# A minibinder against a helical face of an IS110-family transposase

The binder covered a helical surface of a transposase of the IS116/IS110/IS902 family from Actinomycetes. Leucines, isoleucines and alanines made up much of this surface, alongside acidic residues, glutamines and a pair of arginines.

Target sequence: MKRLGDRIGDLTDEIVEAEKQLDVLVHDAVPTLLSRPGIGTLTAAQFLITAGANIGRIRTDAAFAHLCGAAPIPASSGKTDRHRLNRFGDRQANRALHIVIIGRMRYDDETKAYIGKKLTEGKSKKDAIRALKRFLARRIFHDLTTDLGTPMVTT

Starting minibinder, 89 residues: SRLESVQEMIEVYAKAGPKYAFKVALFASVFLIWIVNNRELAEKYKERLEKLLEKVEEDKKLEKSKDLEEAYEIFKKFFEELKKKLASQ

Here is the predicted structure of the unmutated complex.
């Protein structure tokens, strides 16, 4: 039987290899989504789960944005006939959007330009980030539609 | 196969300890999305996924994280959907 230290080392190697293989598998499943700046394996997996929890109920990019907590401040929150969406994971989805946007604010020229423009127009940074989360969620919906229209890996 | 490799890797995270429970729940949920509409695959992995769900349920009591609790509830919900589909013809 291996010493405890050897067993810990073996588990660390297994975890490193598992992370590499999971990266490959997520890329195979959602290549368009994963290609977007700032979207990594964990955030892509979260967006896939959020969509999957509501498969067949999400028909528009606006509905997906609402599910992720990225809708405009809801004067329309009284839409009683709207299909009840599964709200589990919406906090995690919104956090994933935030992670992507914060990263983009450091590296992405389009994101920097948008925020600068909104600040010049007198909008707050917080309002600009809220708008960016909504745009990102809508883009993510379309990317997921593109990727999931390709057969999921079923073999 | 790729599916078997994914399942084995999720099990590696589960064996590594409670600090990986969030990743277990996350990737098990992705795995469920991939297989839920294929009855043969759902039957093949049901017991292994059930053991993972039990492991996460135990680990979340130790880690006490709102994120982990939410990920567990999502995993559980997807697993219940798989069971429903296996029970219907």

All structures and binding outcomes here were computed, not measured. Each variant was made from, and compared with, the best design so far, called the reference. Changes always refer to the binder.

## 1. L26F+I74E

Binder L26, on helix 2, lay against target L42, A45, Q46 and I49, while I74, on helix 4, also touched target I49. With L26F+I74E introduced, the predicted verdict for binding was impairment. The variant could not be placed reliably. A bulkier ring or a charge beside nonpolar I49 could have been responsible.

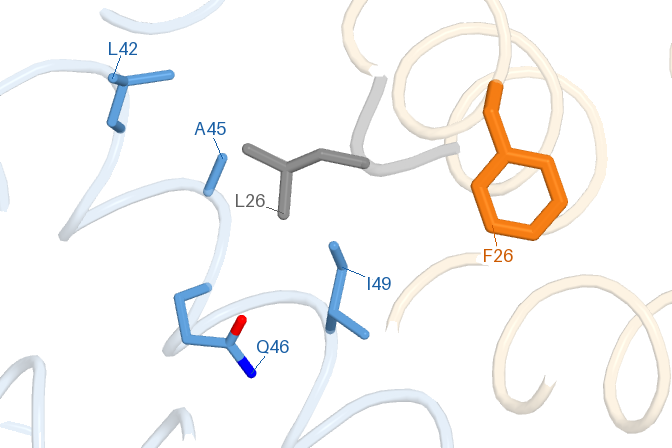
L26F laid onto the reference pose, with the old side chain gray, the new one orange, and target L42, A45, Q46 and I49 blue. Dashes in these pictures mark polar contacts in a single prediction; only those that persist from model to model count as bonds in the text.

## 2. V12K+D67E

Binder V12, on helix 1, touched target E14 and I15. D67, on helix 4, formed salt bridges with target R91 and R95 and a backbone hydrogen bond with Q92. The call for V12K+D67E was that predicted binding went down. No dependable pose emerged, so contacts could not explain the loss.

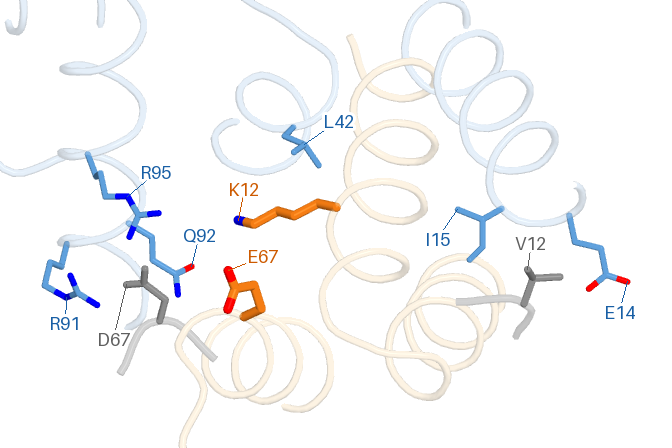
V12K and D67E laid onto the reference pose, near target E14, I15, R91, Q92 and R95.

## 3. L26E

Binder L26, resting on target L42, A45, Q46 and I49, was now changed alone. With L26E introduced, the modelled affinity for the target fell. The new contacts were uncertain, but burying a carboxylate against this largely nonpolar patch would probably cost hydration without supplying a partner charge.

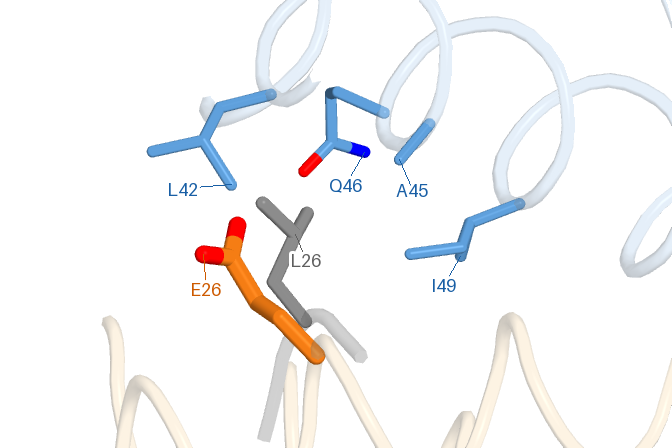
L26E beside target L42, A45, Q46 and I49.

## 4. V6T+D67R

Binder V6, on helix 1, touched target L25, and D67 paired with target R91 and R95. For V6T+D67R, the direction of predicted binding was downward, and the starting design remained the reference. The pose was unresolved. Repulsion between arginines was a plausible cause, although threonine's hydroxyl near a leucine could also have contributed.

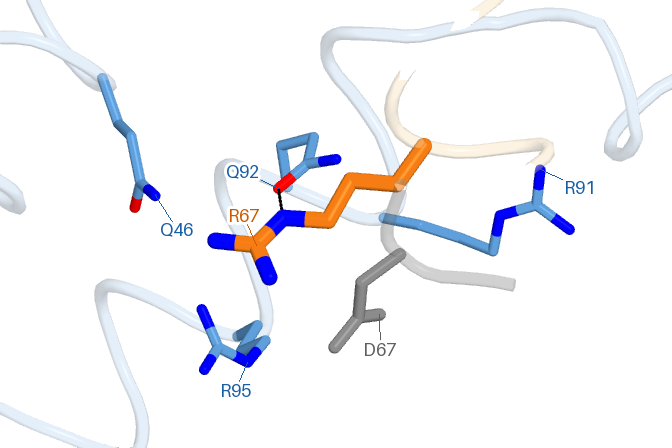
D67R with target Q46, R91, Q92 and R95.

## 5. V6A+W34V

Binder V6 and W34, the latter on helix 2, both leaned on target L25, and W34 also reached target A29. Here V6A+W34V raised predicted binding greatly, and the variant became the reference.

A6 kept its contact with target L25, while V34 only grazed L25 and A29. Elsewhere, binder R2, M9 and I10 gained contacts with target V24, E17 and L22, respectively. Less bulk around L25 may have let helix 1 settle closer, though neither change was tested alone.

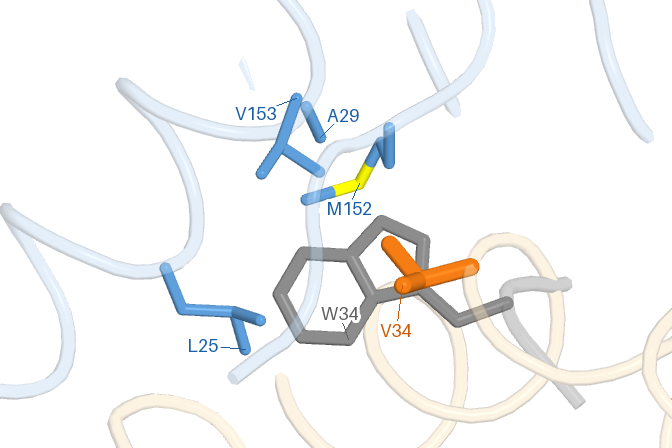
W34V with target L25, A29, M152 and V153.

## 6. Y13H+E70D

Binder Y13, on helix 1, covered target I15, A18 and L22. E70, on helix 4, made a salt bridge with target R91 and a hydrogen bond with Q92. The computed verdict on binding for Y13H+E70D was impairment. H13 kept I15 and A18 but lost L22, and D70 held no stable contact. Both replacements were shorter, so lost reach was a likely reason.

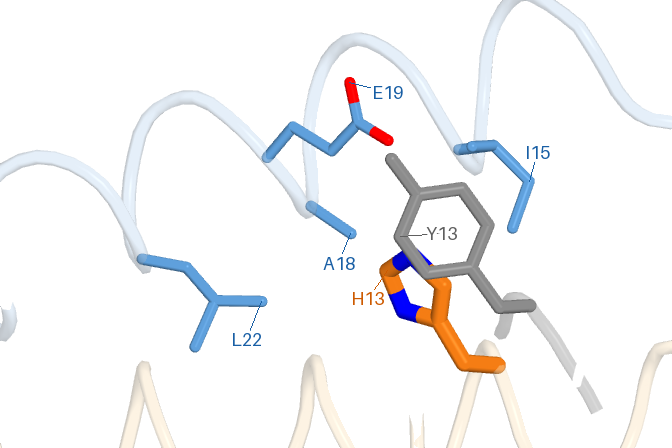
Y13H beside target I15, A18, E19 and L22.

## 7. A6F+F27M

Binder A6 touched target L25, while F27, on helix 2, sat among target L22, V26, T41 and L42. The call for A6F+F27M was that predicted binding went sharply down.

F6 met target Q21, L22 and L25, with a backbone hydrogen bond to Q21, but M27 retained only L22. Binder I10 and Y13 lost target L22, and V30 lost target L48. The added ring may have propped helix 1 away, while methionine apparently filled the site of F27 poorly.

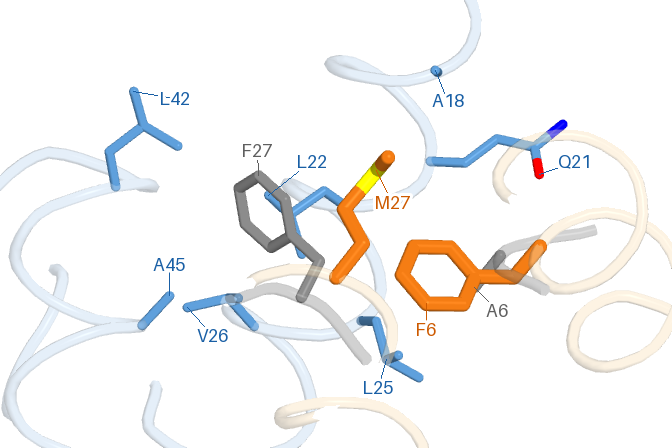
A6F and F27M among target Q21, L22, L25, V26 and L42.

## 8. A16W+D67R

Binder A16, on helix 1, only brushed target I15, whereas D67 engaged target R91, Q92 and R95. With A16W+D67R introduced, predicted affinity fell steeply. No reliable pose was found. As in variant 4, reversing the charge beside the target arginines was suspect, but the large tryptophan could also have been hard to accommodate.

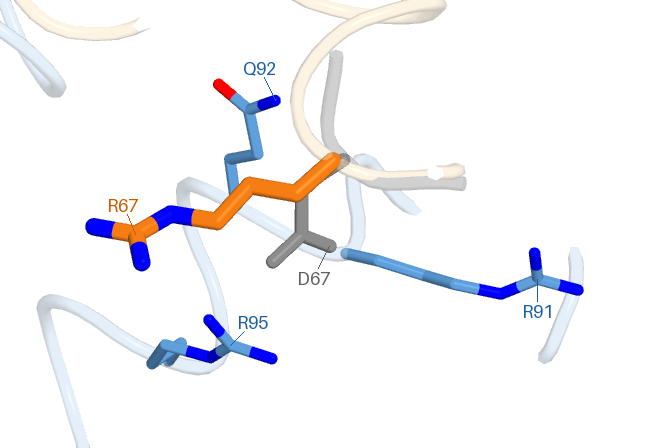
D67R beside target R91, Q92 and R95.

## 9. V30I

Binder V30, on helix 2, nestled among target L25, A45, L48 and I49. For V30I, the direction of computed binding was strongly downward. I30 touched the same residues, and binder I33 lost target I49. That difference hardly explained so large a drop, although the site may have been too tight for an extra carbon.

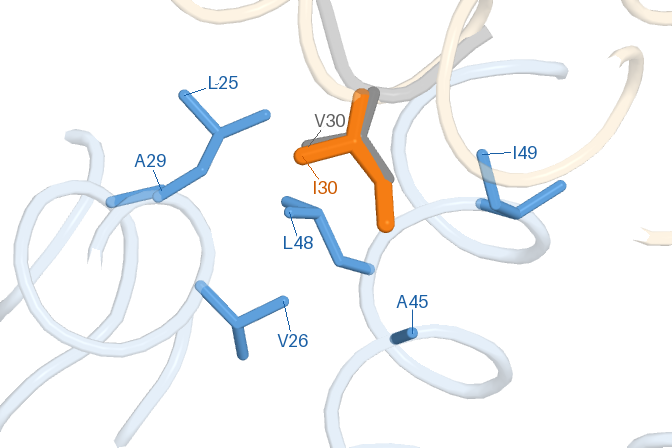
V30I surrounded by target L25, V26, A29, A45, L48 and I49.

## 10. L26Y+F27R

In the reference, binder L26 touched target A45 and I49, and F27 contacted target L22, V26, T41 and L42. Here L26Y+F27R lowered predicted binding by a wide margin.

The pose shifted. Y26 hydrogen-bonded to target Q46 and kept I49, but R27 merely skimmed target A18, E19, L22 and L25. Binder V30 gained target L22, while I10 and Y13 lost it and V12 lost target E14. A charge probably suited the nonpolar site of F27 poorly, though tyrosine's bulk could also have displaced the binder.

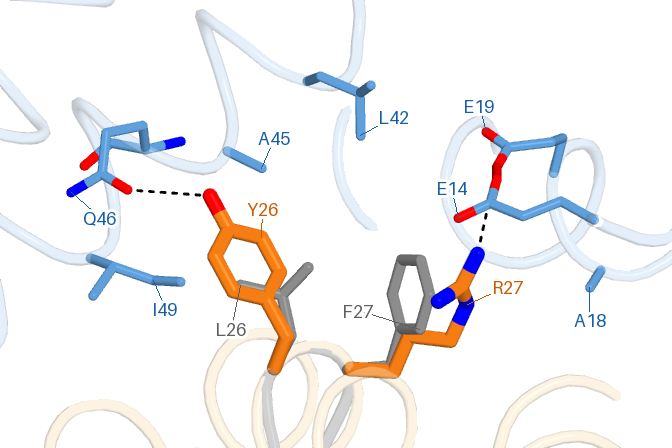
L26Y and F27R, with the old binder laid onto the new pose, near target A18, E19, L42, Q46 and I49.

## 11. S5R+K66R

Binder S5, on helix 1, scarcely reached target Q21, and K66, on helix 4, rested against the similarly charged target R91. With S5R+K66R introduced, the predicted verdict for binding was improvement, and both changes were carried forward.

R5 lay along target Q21 and formed a salt bridge with E17. R66 stayed against target R91, and binder R2 lost target V24. The new charge pair offered one explanation, but the effects of the two changes were not separated.

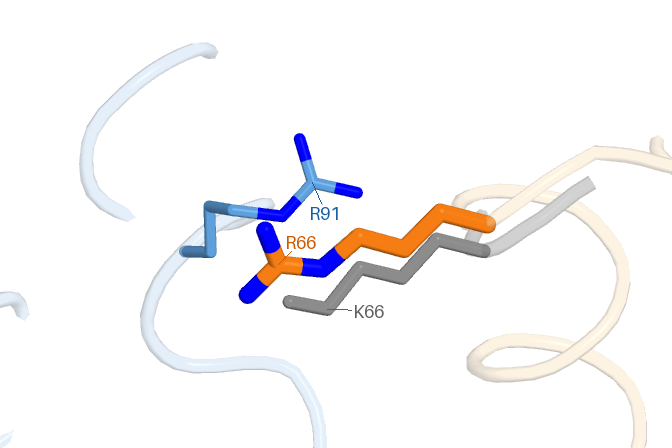
K66R next to target R91.

## 12. D67Y

Binder D67 still formed salt bridges with target R91 and R95. The call for D67Y was that modelled binding went down. Y67 rested on target Q92 and R95 without those bridges, and binder K23 lost its pairing with target E19. This single change suggested that an aromatic contact could not make up for aspartate's charge pairs.

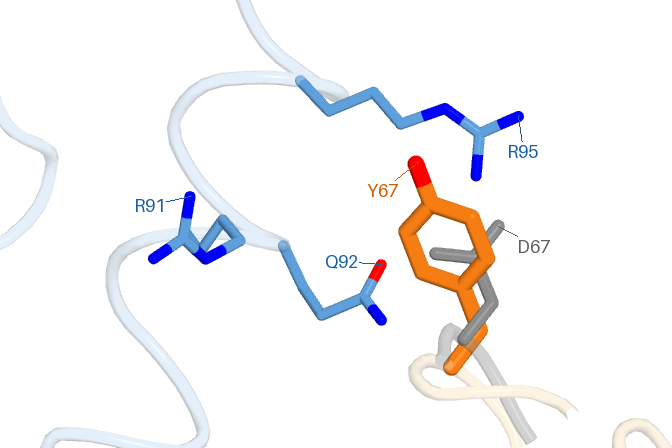
D67Y with target R91, Q92 and R95.

## 13. F27M+E70D

Binder F27 spanned target L22, V26, T41 and L42, and E70 engaged target R91 and Q92. With F27M+E70D introduced, predicted affinity fell a long way.

M27 again kept only L22, while D70 held the R91 salt bridge but lost the Q92 hydrogen bond. Binder Y13 gained a hydrogen bond to the backbone of target E19, and M9 lost target L22. Both variants containing F27M dropped steeply, which pointed toward the missing ring without isolating it.

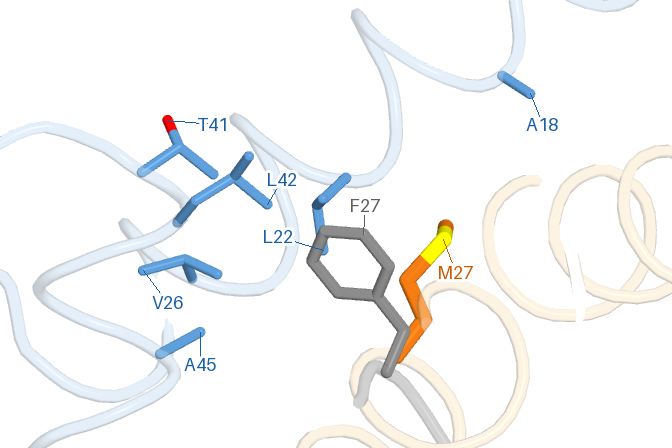
F27M among target A18, L22, V26, T41, L42 and A45.

## 14. M9A

Binder M9, on helix 1, stretched across target E17, A18, Q21 and L22. For M9A, the direction of predicted binding was upward, and the variant became the reference.

A9 kept A18 and L22. Binder R5 gained a hydrogen bond to target Q21, and K23 exchanged its salt bridge with target E19 for contact with L42. Alanine may have fitted more easily between the helices, despite touching fewer residues.

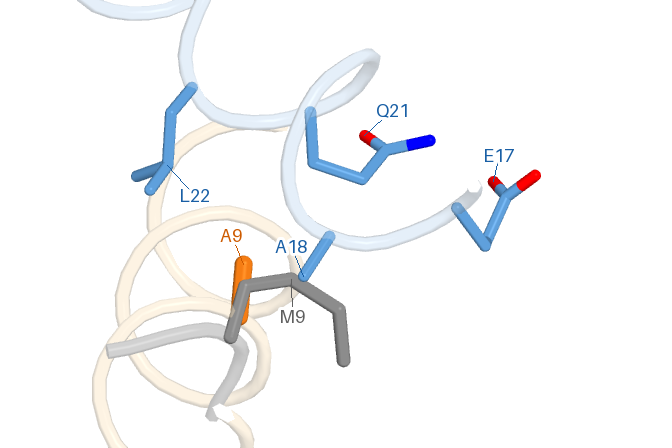
M9A facing target E17, A18, Q21 and L22.

## 15. E70T

Binder E70 paired with target R91 and hydrogen-bonded to Q92. Here E70T kept predicted binding about steady, and the reference was retained. T70 only grazed Q92, and binder L26 lost target L42. The glutamate's polar contacts apparently added little net benefit, perhaps because water competed for them.

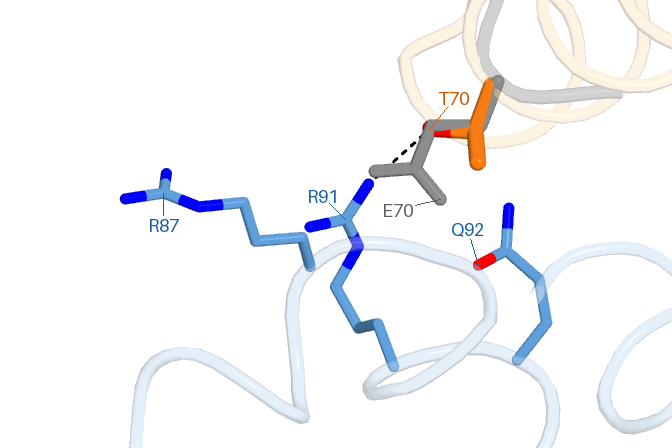
E70T near target R87, R91 and Q92.

## The best design

The best design was variant 14, carrying S5R+V6A+M9A+W34V+K66R. It was predicted to bind far better than the start, with a confidently modelled interface.

Final sequence: SRLERAQEAIEVYAKAGPKYAFKVALFASVFLIVIVNNRELAEKYKERLEKLLEKVEEDKKLEKSRDLEEAYEIFKKFFEELKKKLASQ

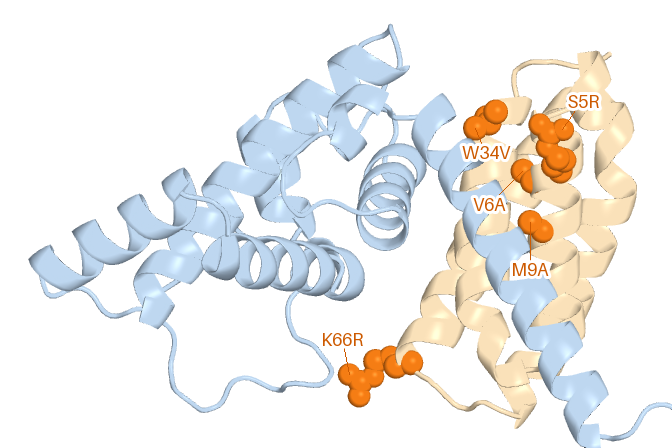
The final complex, with the target pale blue, the binder pale orange, and side chains that differ from the start as orange spheres.

## What this target wants from a binder

The predictions favored a closely fitted nonpolar core on binder helix 2: leucine at 26 against target L42, A45 and I49, phenylalanine at 27 between target L22 and L42, and valine at 30 beside target L25 and L48. Every variant that altered these positions lost ground, even the conservative V30I, so added charge or bulk there appeared best avoided.

Along target A18, L22 and L25, the predictions favored small side chains: alanine at binder position 9, and alanine at 6 together with valine at 34. Nearby, binder Y13 supplied broader contact with target I15, A18 and L22.

At the polar edges, they favored aspartate at binder position 67, facing target R91 and R95. Variants with glutamate, arginine or tyrosine there all fared worse, though only tyrosine was tested alone. Arginines at binder positions 5 and 66 were favored as a pair, while position 70 tolerated threonine despite losing a salt bridge.